# Fitting a helical minibinder to a Pseudomonas DUF3077 protein

Target, a DUF3077 domain-containing protein from Pseudomonas: MPHTPKPPDTDPDPPHRPSPIFLIAPDIDNHTLLEYACVSLASANVMASDFARDLKGSQGHTLLGIQQSIMLGEMAVNRVLDNLDPP

Starting binder, 90 residues: DDEELVSVLIRLIPKLVFVYYVIQKLSKDDDEDAKEAKEIIKKIIKKLVKAFLEYIPDDEDGKEIKQQMKNILKSLDKNEPVYVFVEPDQ

Backbone model:
Amino acid sequence: MPHTPKPPDTDPDPPHRPSPIFLIAPDIDNHTLLEYACVSLASANVMASDFARDLKGSQGHTLLGIQQSIMLGEMAVNRVLDNLDPP
Amino acid sequence: DDEELVSVLIRLIPKLVFVYYVIQKLSKDDDEDAKEAKEIIKKIIKKLVKAFLEYIPDDEDGKEIKQQMKNILKSLDKNEPVYVFVEPDQ
Repeated sequence: MPHTPKPPDTDPDPPHRPSPIFLIAPDIDNHTLLEYACVSLASANVMASDFARDLKGSQGHTLLGIQQSIMLGEMAVNRVLDNLDPP
Repeated sequence: DDEELVSVLIRLIPKLVFVYYVIQKLSKDDDEDAKEAKEIIKKIIKKLVKAFLEYIPDDEDGKEIKQQMKNILKSLDKNEPVYVFVEPDQ
């Protein structure tokens, strides 16, 4: 990160704006964005499933329900992503 | 424990928001499959944010992150962009 200006999330800038949730490198090509989206979604599915087993009671059930929703989203998203980058 | 749940939620939210961003950026507005996928992802993000807001204390540190989460919900409801790009080196 040489010569980049200070990103909004690294130092406080209290007078005028909140920090962003995440930062994306500029000029990422579409194929890389699609790959990262697939990986991010699969990672979210695994993470939710793993922690649903570790958490007890209603918290585990909540996260399991969210993981099941992520599975449905993964199927729908993958269809879109495949259409955007067809063979 | 509440601390572990919050840690998981804060890691899951950016992943799903990023997926939403990619679909929004690359899909045409009239793509019916993309609309369906975005609705499903939006519902997941709403579930994550609502759970997160339930467990975060309403102090000065939590106030900023809660506001960011509420802004995500507003952007999703308006179907507006939620991302910030890092500009290239100049």

The site is a largely hydrophobic, helical surface. The binder's helix 1 runs from target L55 and Q59, past M47, A44 and A37, to L33 and N30. Its helix 2 follows the target from R79 and V80 back to I66, and its tail lies near target F22 and I24.

All structures and binding effects described here are computational predictions, with no measurement behind them. Each candidate is made from and compared with the reference, the best design up to that point.

## The edges of the interface

The first candidate carries L26I. Binder L26, toward the end of helix 1, rests against target N30 and L34. Predicted affinity is higher, and the candidate becomes the reference. Isoleucine keeps the same partners, while helix 2 gains contacts with target L41, L72 and R79 and helix 1 gives up some with L33 and S40. Branching closer to the backbone may seat the two helices a little differently.

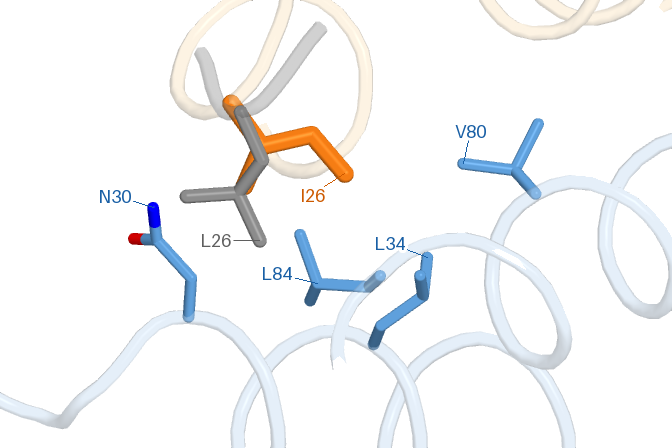
L26I beside target N30, L34, V80 and L84, with the old side chain gray, the new one orange and target residues blue. Only one of the repeated predictions is pictured each time, with dashes for its possible hydrogen bonds; the text goes by what most predictions agree on, which may be fewer bonds.

V82A trims a valine in the binder's tail that has no lasting contact with the target. The candidate scores level with the reference and is set aside. Alanine makes no contact either.

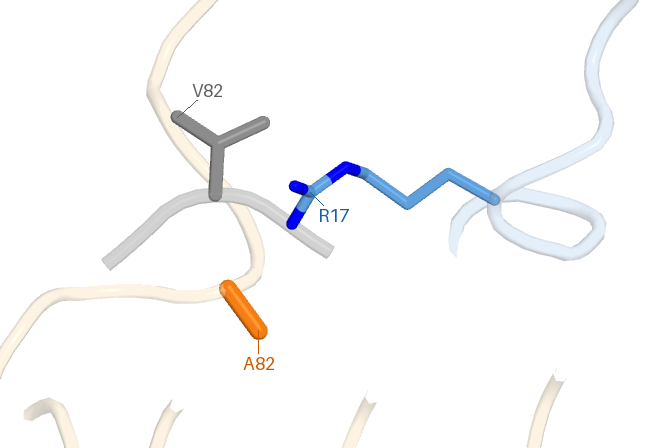
V82A near target R17, with the old binder laid onto the new pose.

K47Q removes the charge from a helix 2 lysine that hydrogen-bonds to target S69. Predicted affinity is essentially unchanged, so the lysine stays. Glutamine preserves the bond and also leans on target I66, suggesting that a neutral polar group serves equally well.

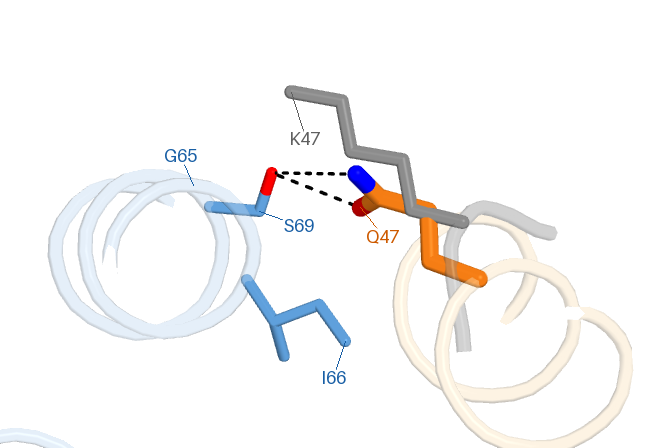
K47Q with target G65, I66 and S69.

## Helix 2 and the tail

The next candidate combines E36R, I44E, L48T and V82M. On helix 2, E36 grazes target R79, I44 lies against S69 and I70, and L48 covers I66; binder V82 is free of the target. It scores below the reference. The new R36 brings a positive charge close to target R79, and T48 hardly reaches I66. Binder E44 keeps its neighbors and hydrogen-bonds to the target backbone at I70 and G73, while M82 touches nothing. Charge repulsion and lost hydrophobic cover probably outweigh the new bonds, although no one mutation can be singled out.

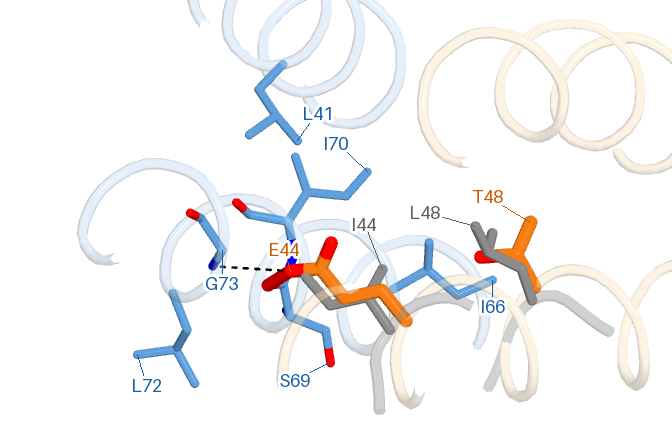
I44E and L48T among target L41, I66, S69, I70, L72 and G73.

I44F, L48E, Y55L and E87K come together. Binder I44 and L48 cover target S69, I70 and I66, binder Y55 rests on Q59, and E87 in the tail has no regular partner. Predicted affinity is far lower. The complex cannot be modelled reliably, so new contacts are unknown. A rigid ring at position 44 could crowd the target helix, and a carboxylate is a poor match for target I66.

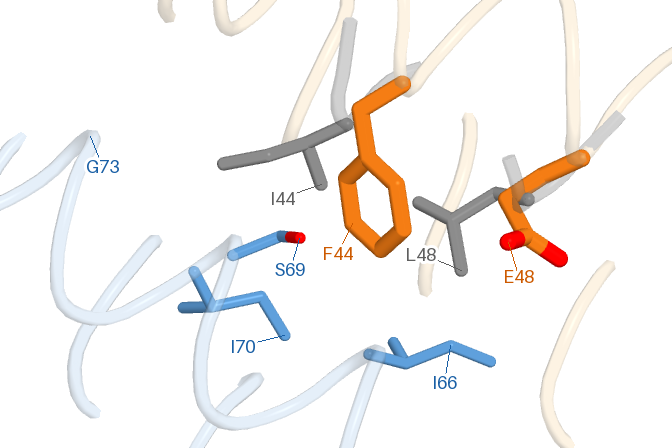
I44F and L48E with target I66, S69, I70 and G73.

Y55L alone replaces the helix 2 tyrosine lying against target Q59. It scores on a par with the reference and is not kept. The leucine only brushes Q59, so the ring seems to contribute little here, and this mutation by itself does not explain the preceding result.

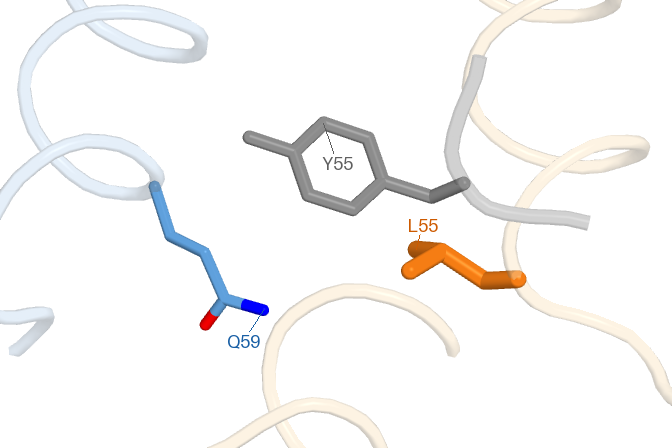
Y55L beside target Q59.

V86F puts an aromatic ring in the tail, where the valine has no persistent contact. Predicted affinity holds steady, and the reference stands. Phenylalanine finds no stable partner, and hydrophobic area generally helps binding only when it is buried.

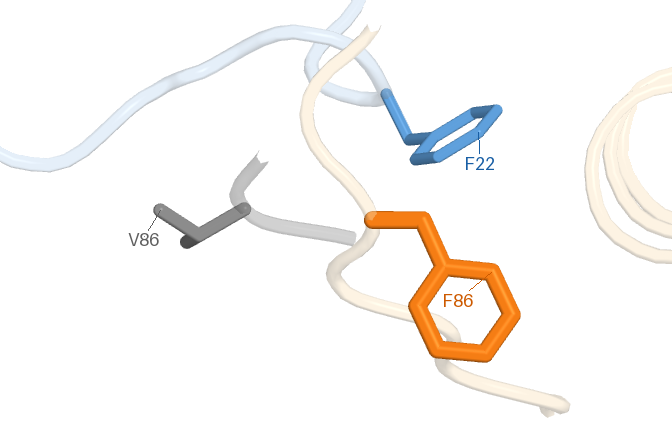
V86F near target F22.

Y21F, E36W, I40V and F85H make up the next candidate. Binder Y21 on helix 1 skims target I24, E36 skims R79, I40 lies on L72 and G73, and F85 is out of steady contact. The result scores far below the reference. Binder F21 now meets target F22 and I24, and W36 meets L72 and A76, while V40 retains only L72 and H85 has no partner. Elsewhere, binder F18 trades target I24 for F22, and binder A37 loses V77. The added aromatic contacts may disturb existing packing, but they do not clearly explain so large a drop.

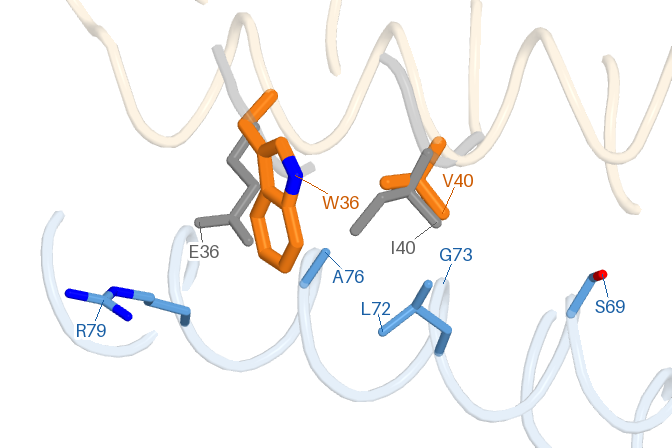
I40V and E36W with target S69, L72, G73, A76 and R79.

V86I lengthens the unengaged tail valine by one carbon. The candidate ties with the reference and is left behind. Isoleucine does reach target I21, but this peripheral contact appears to be worth little.

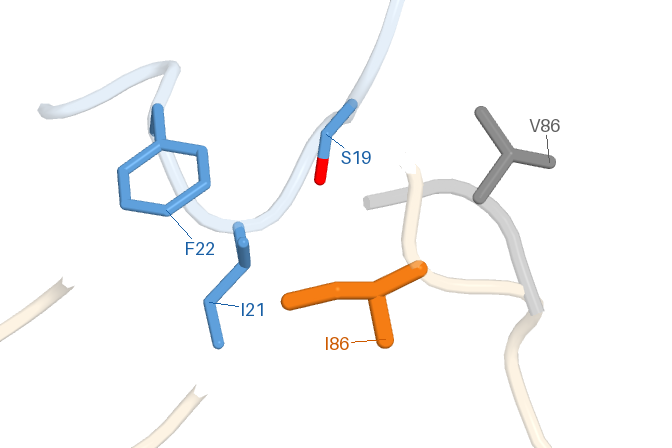
V86I near target S19, I21 and F22.

## Helix 1 and its neighbors

D2A, L5V, I41L and Y55W alter both helices. Binder D2 hydrogen-bonds to target Q59, L5 sits on L55 and Q59, I41 fits against target L41, G73 and V77, and Y55 touches Q59. Predicted affinity is lower. Alanine loses the hydrogen bond, V5 keeps the same partners, and the new leucine makes only glancing contact with target L41 and V77. Binder W55 extends to target T62, but binder V8 and A34 lose L63 and V80, respectively. Looser packing at both ends of the site is a plausible cause.

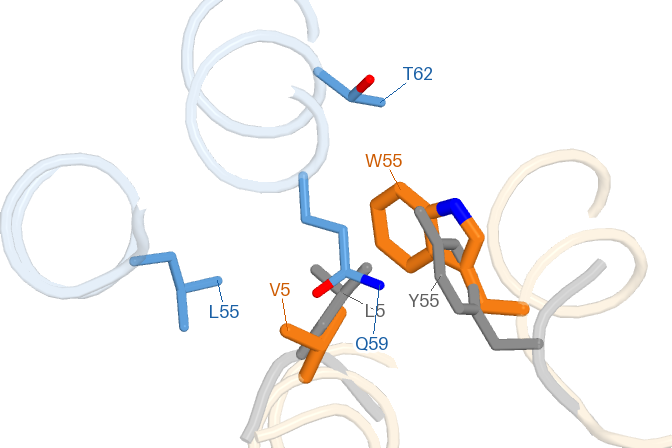
L5V and Y55W with target L55, Q59 and T62.

Another candidate joins D2L, L12Y, F18W and Y83W. Binder D2 bonds to target Q59, L12 lies over A44 and M47, F18 contacts I24, Y36 and A37, and Y83 in the tail grazes F22. It scores far below the reference, and no trustworthy binding arrangement emerges. Target alanines let a helix approach closely, so larger rings at binder positions 12 and 18 may hold it away. Leucine also cannot replace the side-chain hydrogen bond of D2.

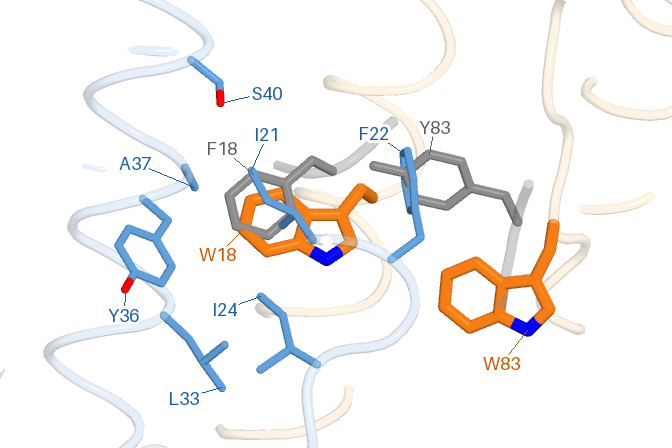
F18W and Y83W with target I21, F22, I24, L33, Y36, A37 and S40.

V8F, L12W, I23F and Y55H place three new rings on helix 1 and exchange one on helix 2. Binder V8 nestles against target F51 and L63, L12 against A44 and M47, I23 lightly against V77, and Y55 against Q59. Predicted affinity is much lower, with the complex too uncertain for contacts to be read. Overfilling is a reasonable inference. Both aromatic replacements of L12 fit that idea, though neither is tested alone.

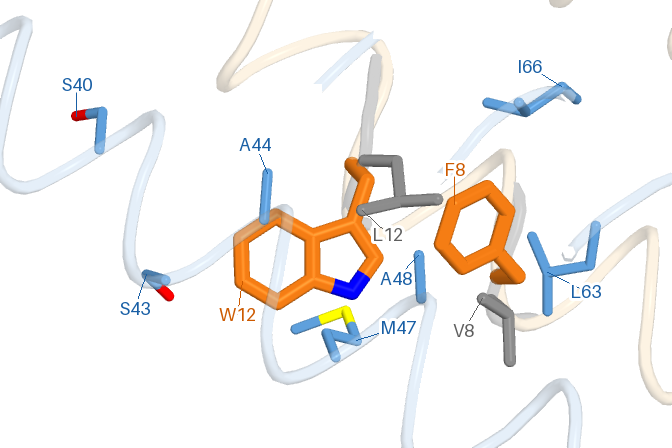
V8F and L12W with target S40, S43, A44, M47, A48, L63 and I66, the variant laid onto the earlier design's pose.

D2H, K25I, I40M and Q90N follow. The binder residues they replace bond to target Q59, lie along L33, cover L72 and G73, and brush P20, respectively. This candidate scores below the reference. Binder H2 only grazes Q59, and I25 leaves L33 for a faint contact with target I24. Binder M40 keeps both partners, and N90 has none. Binder F18 and Y21 pick up target F22, apparently without making up for the losses on helix 1.

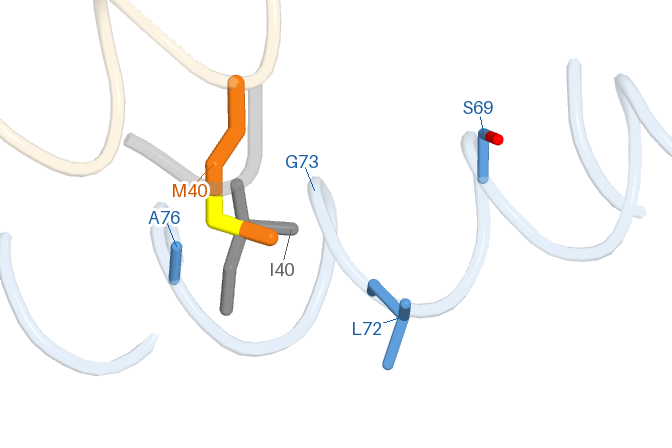
I40M with target S69, L72, G73 and A76.

## Between the two helices

I40V, now alone, shortens the helix 2 residue covering target L72 and G73. Predicted affinity is about the same, and isoleucine is retained. Valine holds L72 but gives up G73, a contact that seems dispensable. The earlier large drop involving I40V therefore probably arises from the accompanying mutations or their combination.

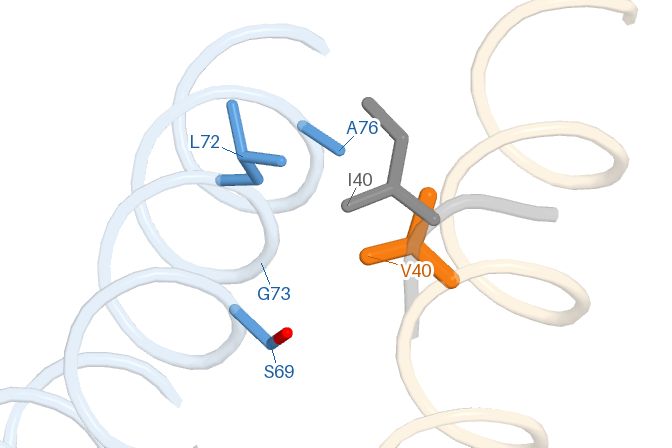
I40V with target S69, L72, G73 and A76.

K15M, I23R, I41F and V84T are introduced together. Binder K15 hydrogen-bonds to target S43 and lies against A44, I23 skims V77, I41 meets target L41, G73 and V77, and V84 has no steady partner. The candidate scores far below the reference and yields no dependable model of the complex. Methionine cannot donate lysine's hydrogen bond, arginine brings charge toward a hydrophobic patch, and phenylalanine may be too large opposite a glycine. Any of these could contribute.

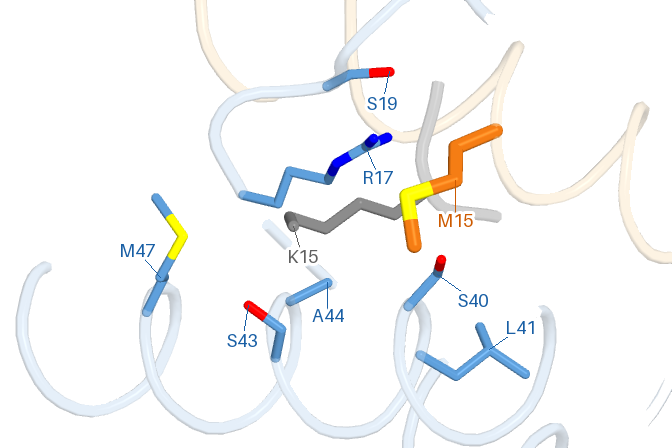
K15M with target R17, S19, S40, L41, S43, A44 and M47.

I41V removes one carbon from the helix 2 residue facing target L41, G73 and V77. Predicted affinity shows no real change, and the mutation is not adopted. Valine keeps just a light touch on V77. Reduced contact is thus tolerated here, which weakens the case for blaming the earlier I41L on lost contacts alone.

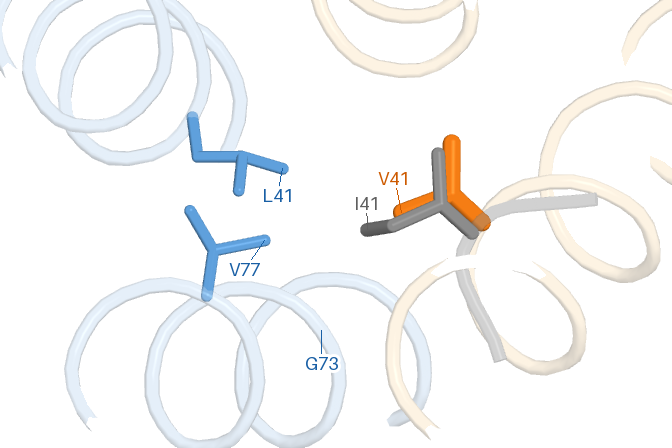
I41V with target L41, G73 and V77.

## Along the length of helix 1

L5Y, K47Q, Y83N and V84Y form the next candidate. Binder L5 rests on target L55 and Q59, K47 bonds to S69, Y83 brushes F22, and V84 is unengaged. Predicted affinity is higher, and all four mutations pass into the new reference. Binder Y5 keeps the leucine's partners and extends to target L63, while Q47 lies on I66 without the S69 bond. Neither tail residue makes steady contact. Binder Y55 gains a hydrogen bond to target Q59, and I41 loses V77. Since K47Q alone makes no difference, fuller packing around Y5 is an attractive explanation, but the gain belongs to the set.

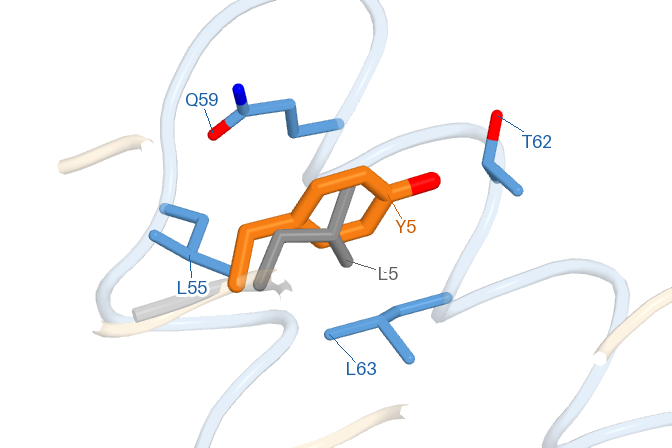
L5Y with target L55, Q59, T62 and L63.

L16W enlarges a helix 1 leucine that only just reaches target L41 and A44. It scores far below the reference. Tryptophan contacts target L41, I70 and G73, and the binder shifts position. Despite new contacts with target A48 and V77, binder V8 loses L63, L12 loses M47, and K15 loses its backbone hydrogen bond to S40. The ring seems to act as a wedge, making its own contacts at the expense of the helix's fit.

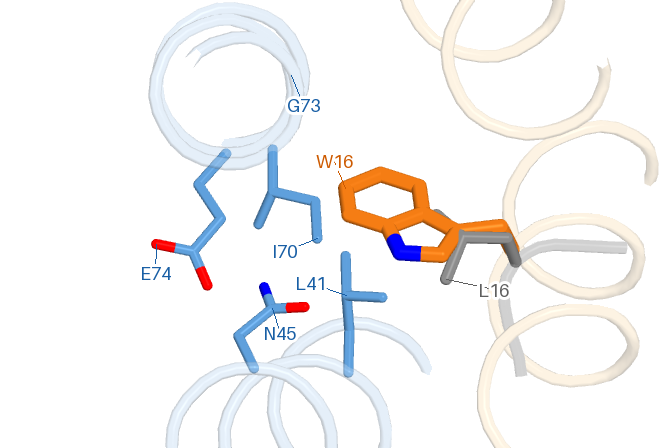
L16W with target L41, N45, I70, G73 and E74, the old binder laid onto the new pose.

V22I adds a carbon to the helix 1 valine set among target L33, L34 and A37. Predicted affinity matches that of the reference, which is kept. Isoleucine has the same partners. Binder Y21 gains target I24 while F18 loses A37, perhaps an even exchange.

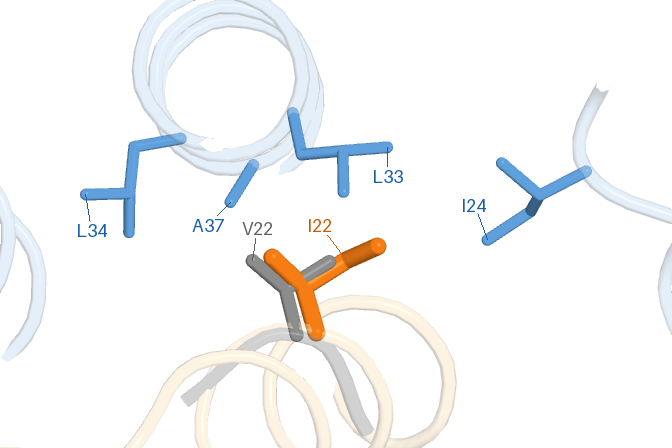
V22I with target I24, L33, L34 and A37.

## What the target asks of a binder

The best design carries L5Y, L26I, K47Q, Y83N and V84Y. Its interface is modelled with confidence, and its predicted affinity is far higher than that of the starting binder.

Its sequence: DDEEYVSVLIRLIPKLVFVYYVIQKISKDDDEDAKEAKEIIKKIIKQLVKAFLEYIPDDEDGKEIKQQMKNILKSLDKNEPVNYFVEPDQ

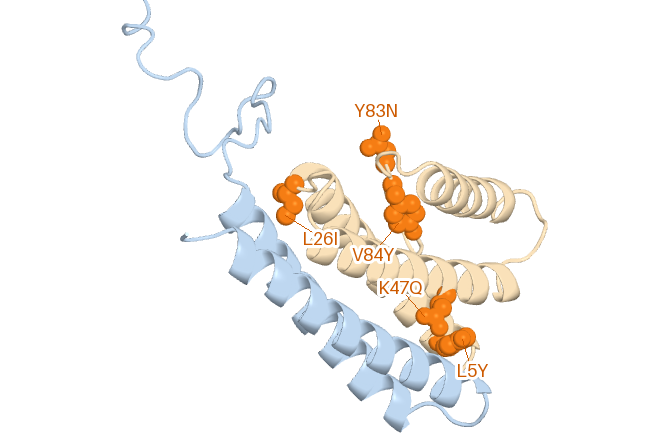
The whole final complex, with the target pale blue, the binder pale orange and side chains that differ from the start as orange spheres.

The predictions favor a close-fitting hydrophobic stripe on helix 1. Binder V8, L12, F18, V19 and V22 cover the target from F51 and L63 through M47, A44 and A37 to L33. Isoleucine is preferred over leucine at position 26, against target N30 and L34. Near the helix's other end there is room for tyrosine at position 5, although its benefit is seen only in combination.

On helix 2, the favored design has small alanines at positions 34 and 37, facing target V80, A76 and V77, and aliphatic I44 and L48 over I70 and I66. Positions 40 and 41 each accept isoleucine or valine. Polar side chains complete the modelled interface: binder D2 and Y55 bond to target Q59, K15 to S43, and D33 to N83. The tail mutations tried singly offer no gain.

The clearest thing to avoid is tryptophan at position 16. Evidence from combined mutations also argues against large rings at positions 8 and 12, charged or bulky replacements at 44, polar ones at 48, and positive charge beside target R79. Throughout, the predictions favor side chains that fill the available space while leaving both helices seated.